Researcher: The target is a SnoaL 3 domain protein of the NTF2 superfamily, from the Alteromonas/Salinimonas group: MLRIAMVLLLLQIGSVHASDKAEIGTVLDDLHRYAANANMKAYFSLYNEDAVFIGTDASETWTLEDFKQYASPVFSSGKGWTYTPVERQITVAKSAQTAWFVEMLHSETYGTTRGTGVLVKSEDQWKIAQYHLTIPIPNAIARDVTSTIKAMDN

The starting design, our current lead, is a 94-residue minibinder: METIEEKEKKFKIFKAYLFFVPQIVDSKEEIEEIIKKIEEVLEEMKEFLKELKELIKSSSGEELKELKRKYRINRRKYKNLKLYREYFKELRNQ

What does the site look like?

Modeller: Every structure and binding outcome here is computed, not measured. The binder's first helix lies across a largely aromatic surface. Its Ile13 and Ala16 rest against target Trp62 and Tyr70, its Phe19 against target Thr56, Tyr110 and Ile135, and its Phe20 against target Tyr70, Val74 and Trp81. Binder Lys9, Lys15 and Asp26 form salt bridges with target Asp66, Asp57 and Lys79, respectively.

Researcher: Would changing binder Phe19 to His and Arg76 to Gln make it bind better or worse?

Modeller: Far worse, by prediction. The design cannot be placed reliably, so its contacts are unknown. Smaller, more polar histidine may suit the patch at target Tyr110 and Ile135 poorly, but the third helix also gives up Arg76, which lay against target Asp153.

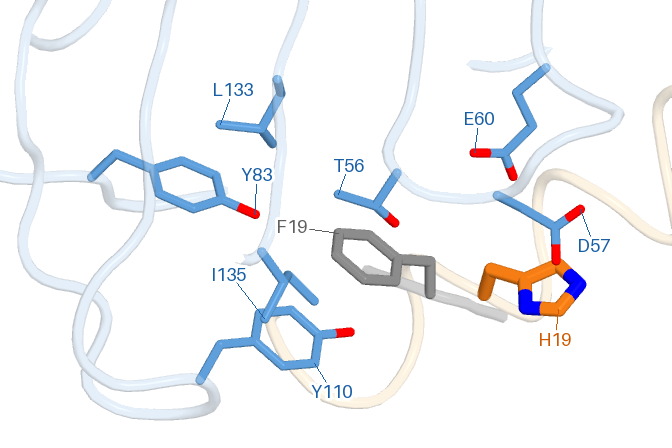
Binder Phe19 to His, with the old side chain gray, the new one orange, and target residues including Thr56, Tyr110 and Ile135 blue. Here and below, any dashes link polar atoms that lie close in one sampled model; the text goes by what most predictions agree on, which may be fewer bonds.

Researcher: Does the binder lose or gain affinity with Gln23 to Leu and Leu83 to Tyr?

Modeller: It loses predicted affinity, and no dependable pose emerges. Leucine cannot make Gln23's hydrogen bond to target Tyr83, a plausible cost. Binder Leu83, in the third helix, had no stable target contact, though its replacement could also matter.

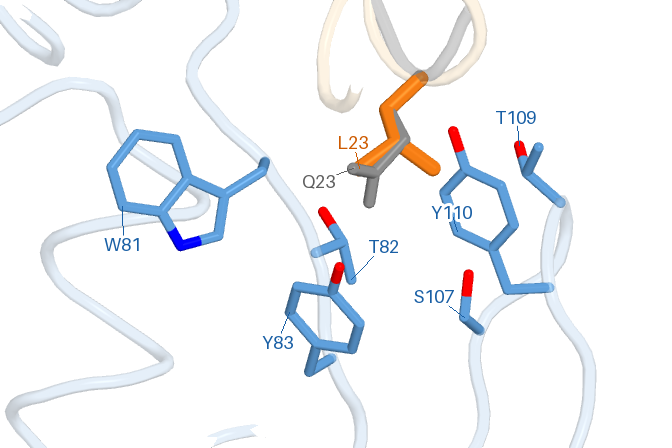
Binder Gln23 to Leu, near target Tyr83, Thr109 and Tyr110.

Researcher: Better, worse or a tie for Glu30 to Leu, in the binder's second helix?

Modeller: Much worse in the prediction, with the binding position unresolved. Glu30 only grazed target Lys79. Losing a negative charge near that lysine may hurt, but so light a contact doesn't explain the size of the drop.

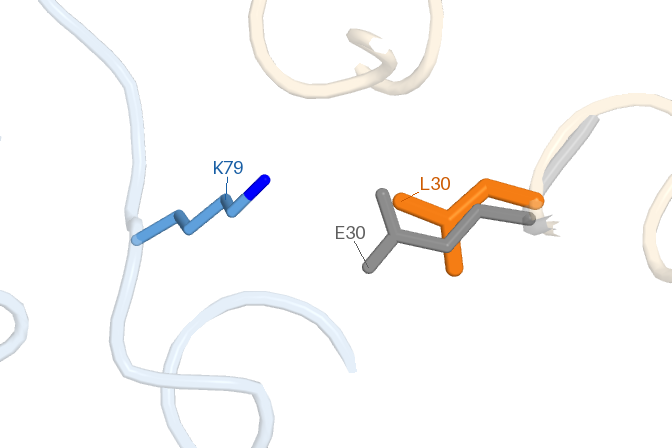
Binder Glu30 to Leu, near target Lys79.

Researcher: Would binder Tyr17 to Glu with Gln23 to Val do better or worse than the current lead?

Modeller: It is expected to bind far worse, and has no trustworthy pose. Tyr17 covered target Pro73 and Val74, nonpolar neighbours for a charged glutamate, and valine cannot hydrogen-bond to target Tyr83. Either replacement could be responsible.

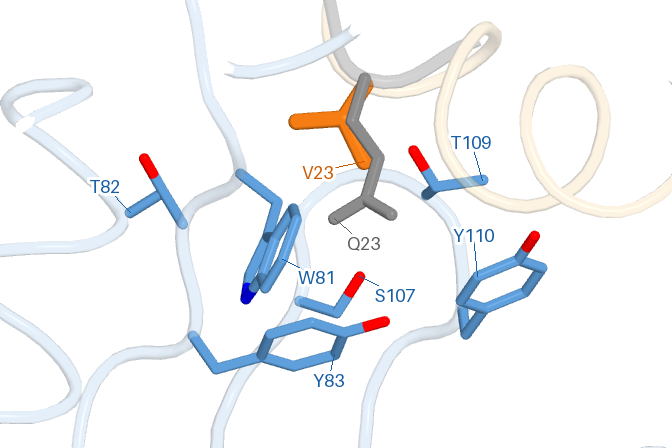
Binder Gln23 to Val, near target Trp81, Tyr83 and Tyr110.

Researcher: Is affinity lost or gained with binder Arg76 to Ile alone?

Modeller: Lost, as modelled. Arginine lay against target Asp153, whereas isoleucine only brushes it and Met152. A branched hydrocarbon is probably a poorer partner for that acidic residue.

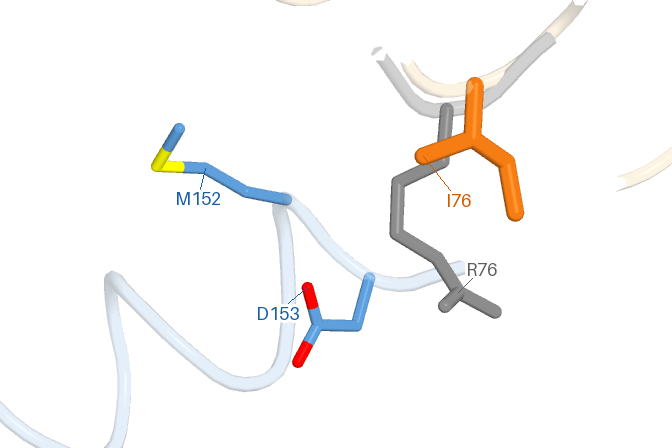
Binder Arg76 to Ile, near target Met152 and Asp153.

Researcher: How would you tag binder Lys12 to Pro with Phe20 to Leu: better, worse or tie?

Modeller: Worse, by a wide computed margin, and its placement is uncertain. Lys12 hydrogen-bonded to the backbone of target Ser59, while Phe20 sat against target Tyr70, Val74 and Trp81. Proline may distort the helix, and leucine may fill that aromatic site less well.

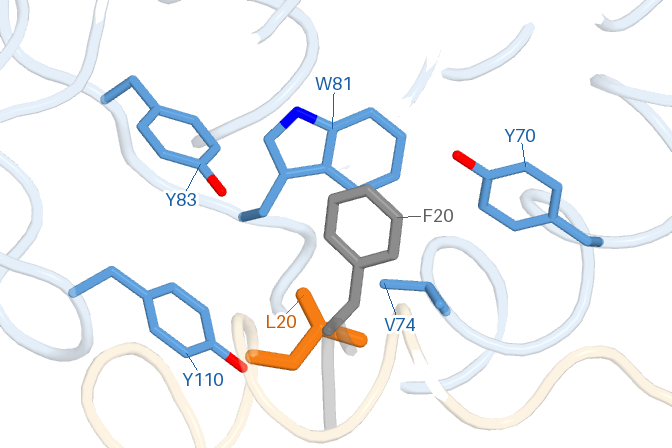
Binder Phe20 to Leu, overlaid on the earlier design's pose, near target Tyr70, Val74 and Trp81.

Researcher: Would binder Ile13 to Met with Leu83 to Ile bind better or worse?

Modeller: Better, the prediction says, so this becomes the current lead. Met13 keeps isoleucine's contacts with target Trp62, Gln69 and Tyr70 and also reaches Asp66. Its longer, flexible chain may fit more closely. Binder position 83 still has no lasting target contact, but the credit cannot be separated.

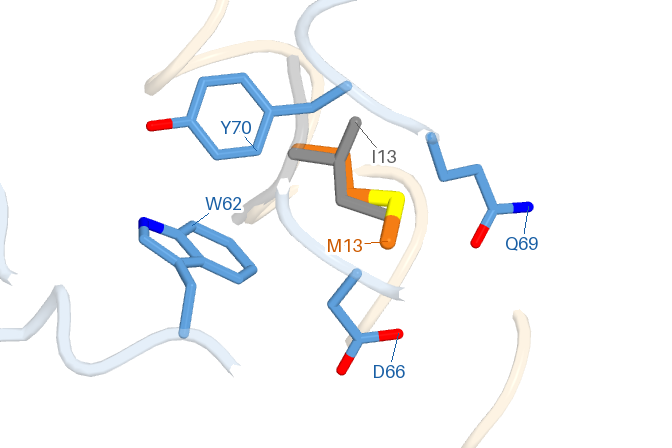
Binder Ile13 to Met, near target Trp62, Asp66, Gln69 and Tyr70.

Researcher: Does that lead lose or gain affinity with Pro22 to Val?

Modeller: It gains predicted affinity, and Val22 is carried forward. Both residues merely skim target Thr109 and Tyr110. Elsewhere, binder Phe19 now reaches target Leu133 and binder Phe20 reaches target Phe53, while binder Lys15 loses its salt bridge. Removing proline from the first helix may let those rings settle deeper.

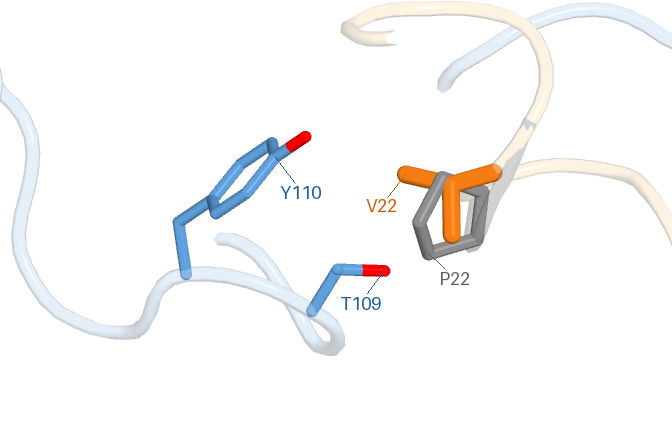
Binder Pro22 to Val, near target Thr109 and Tyr110.

Researcher: Better, worse or a tie for binder Lys9 to Tyr with Phe19 to Val?

Modeller: Far worse, as computed, with no reliable bound arrangement. Tyrosine cannot keep the salt bridge to target Asp66, and valine is probably too short to span target Thr56, Tyr110, Leu133 and Ile135 as phenylalanine did.

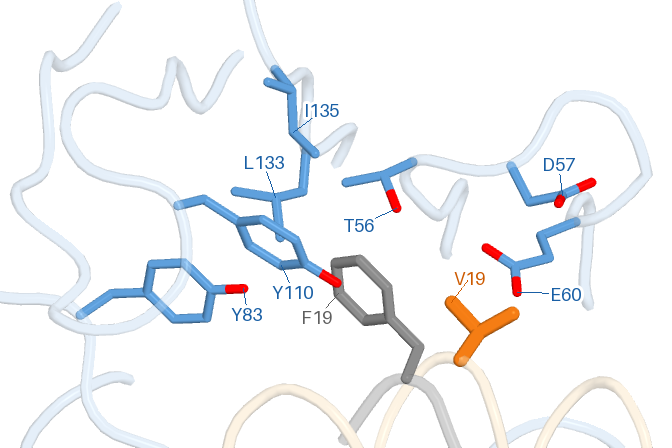
Binder Phe19 to Val, near target Thr56, Tyr110, Leu133 and Ile135.

Researcher: Would the binder do better or worse with Phe19 to Trp and its own Lys79 to Asp?

Modeller: Predicted binding is far worse. Trp19 meets target Phe53, Gly55, Glu60, Trp62 and Leu133 and hydrogen-bonds to Thr56 and Glu60, but leaves Tyr110 and Ile135. Binder Lys9 loses its salt bridge and Lys12 its hold on target Ser59, although binder Lys15 gains polar contacts. The larger ring may shift the helix. In the third helix, Asp79 also loses lysine's faint contact with target Asn154.

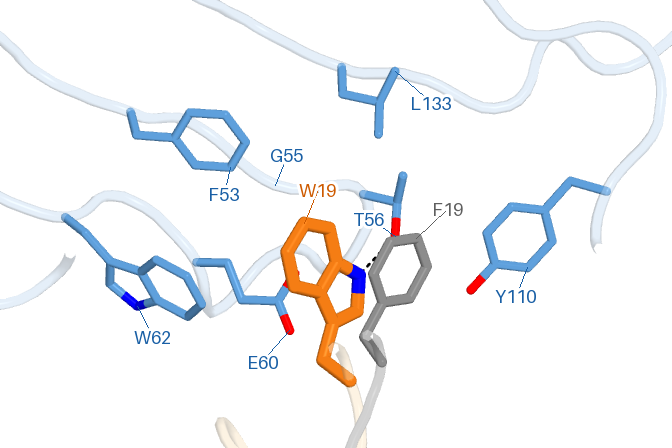
Binder Phe19 to Trp, near target Phe53, Thr56, Glu60 and Trp62.

Researcher: Is affinity lost or gained with binder Tyr17 to Trp and Ile24 to Leu?

Modeller: A large loss is predicted. Trp17 only brushes target Pro73 and Val74, where tyrosine sat snugly. Leu24 keeps target Lys79 and Gly80, but both it and binder Phe20 lose target Val74. Shape seems to matter here beyond hydrophobicity.

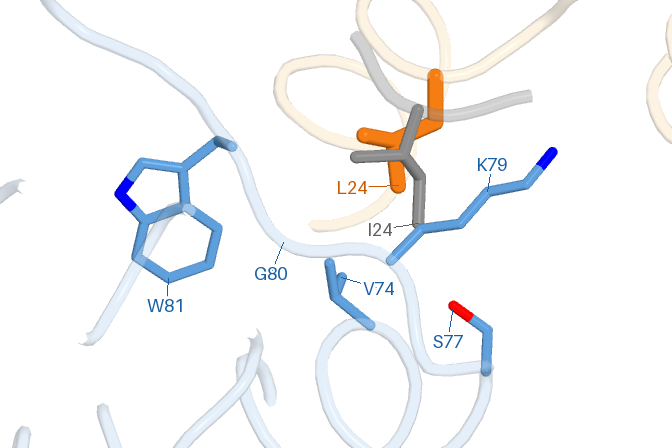
Binder Ile24 to Leu, near target Val74, Lys79 and Gly80.

Researcher: Which tag fits binder Lys12 to Tyr: better, worse or tie?

Modeller: Worse, and greatly so in the model. Lysine lay along target Ser59 and Trp62 and hydrogen-bonded to the serine's backbone, while tyrosine finds no stable contact. This spot apparently suits a slender chain with a charged donor at its tip.

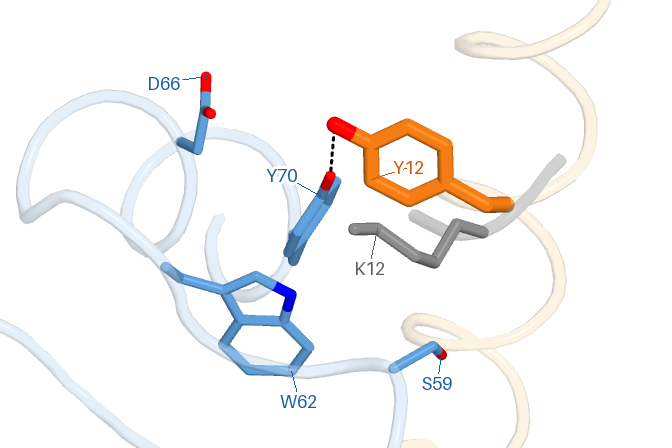
Binder Lys12 to Tyr, near target Ser59 and Trp62.

Researcher: Would Ser60 to Gly, in a binder loop, bind better or worse?

Modeller: Neither; predicted binding is about the same, and the current lead stays. Neither residue engages the target consistently.

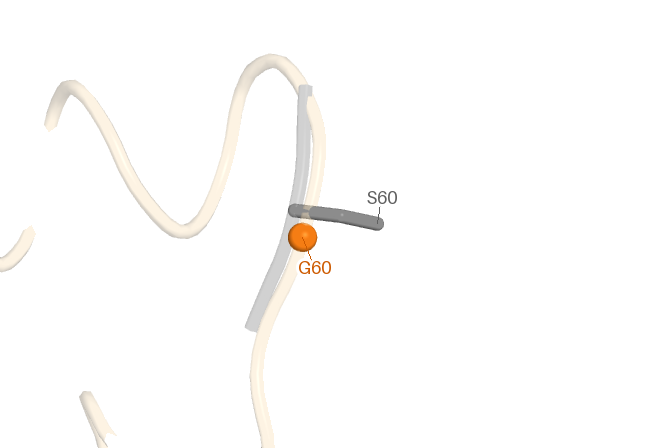
Binder Ser60 to Gly, with no target residue close enough to draw.

Researcher: Does the binder lose or gain affinity with Ile31 to Ala and Asn80 to Asp?

Modeller: It gains computed affinity, and both replacements join the current lead. Position 31, in the second helix, has no regular target contact before or after. In the third helix, Asp80 touches target Met152 more lightly than asparagine did. Binder Lys15 regains its salt bridge to target Asp57, while binder Arg76 loses a hydrogen bond to target Asp153's backbone. That bridge also returns in much poorer designs, so the contacts leave this gain unexplained.

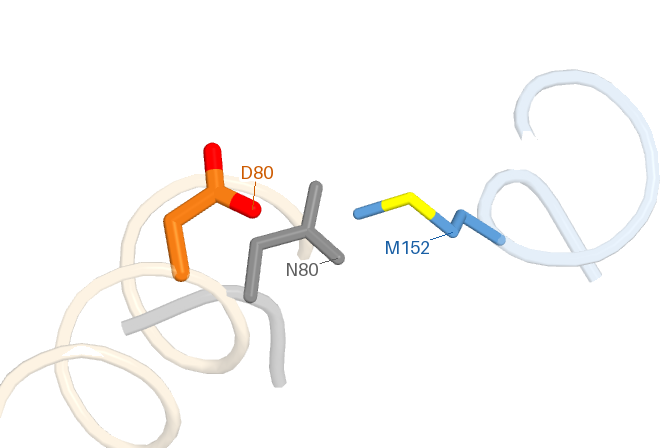
Binder Asn80 to Asp, near target Met152.

Researcher: Better, worse or a tie for binder Ala16 to Gln?

Modeller: Worse, by prediction. Glutamine keeps alanine's contacts with target Trp62 and Tyr70, adds Glu60 and hydrogen-bonds to Tyr70. However, binder Met13, Gln23 and Ile24 lose their close contacts with target Tyr70, Trp81 and Val74, respectively. The extra bulk may prop the helix away from the surface.

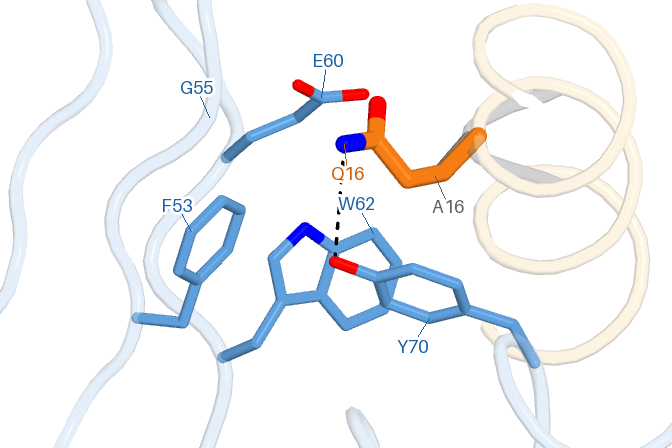
Binder Ala16 to Gln, near target Glu60, Trp62 and Tyr70.

Researcher: Would binder Arg76 to His bind better or worse?

Modeller: About the same, as modelled, so arginine stays. In the current lead it forms a salt bridge with target Asp153, while histidine leans on target Met152 instead. One contact may offset the other, whereas isoleucine made neither firmly.

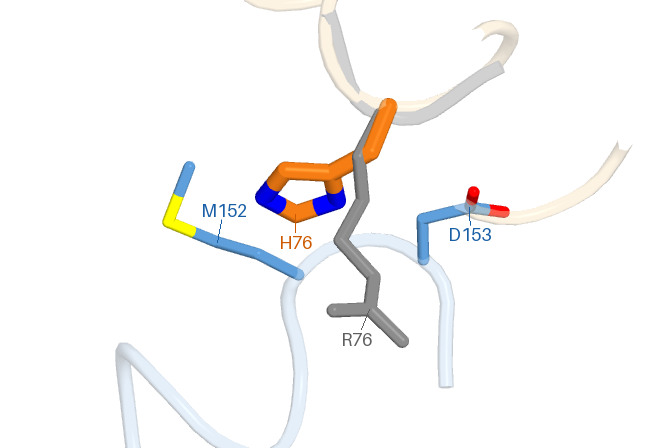
Binder Arg76 to His, near target Met152 and Asp153.

Researcher: Is affinity lost or gained with binder Phe19 to Gln and Arg75 to Ile?

Modeller: Predicted affinity falls steeply. Gln19 only grazes target Thr56, Asp57, Glu60 and Tyr110, giving up Leu133 and Ile135, and binder Phe20 loses target Phe53. A polar amide probably cannot stand in for the ring, though the third helix also loses Arg75's light contact with target Asp153 and Asn154.

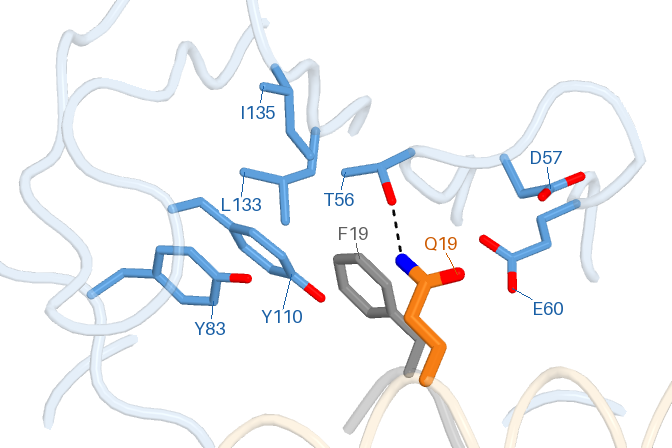
Binder Phe19 to Gln, near target Thr56, Tyr110, Leu133 and Ile135.

Researcher: Which design is best overall?

Modeller: The binder carrying Ile13 to Met, Pro22 to Val, Ile31 to Ala, Asn80 to Asp and Leu83 to Ile. It has a confidently modelled interface and is predicted to bind far better than the start: METIEEKEKKFKMFKAYLFFVVQIVDSKEEAEEIIKKIEEVLEEMKEFLKELKELIKSSSGEELKELKRKYRINRRKYKDLKIYREYFKELRNQ

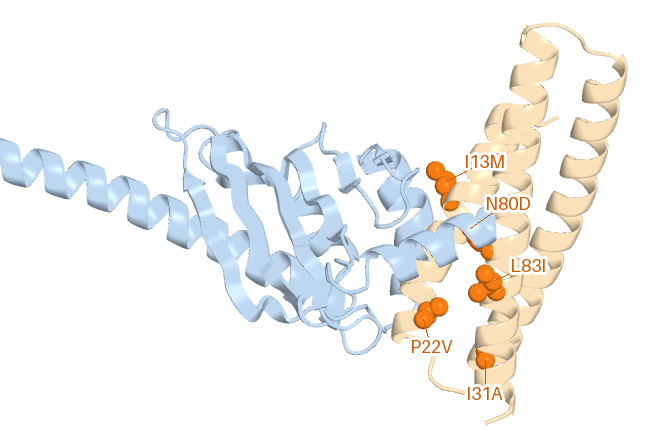
The final complex, with the target pale blue, the binder pale orange, and side chains that differ from the start as orange spheres.

Researcher: What does this target want from a binder?

Modeller: The predictions favor a closely fitted hydrophobic face on the binder's first helix: aromatic Tyr17, Phe19 and Phe20, aliphatic Met13 and Ile24, a small Ala16, and valine over proline at 22. Around that face, they favor binder Lys12 reaching target Ser59, binder Gln23 hydrogen-bonding to target Tyr83, and binder Lys9 and Glu30 pairing with target Asp66 and Lys79. At binder position 76, arginine or histidine serves.

They disfavor glutamine's bulk at binder position 16, tyrosine at 12, and aliphatic residues at 30 or 76. Every design replacing Phe19 fares far worse, even with a larger ring. The evidence at 9, 13, 17, 19, 20, 23 and 24 comes only from paired replacements, so those preferences are less certain.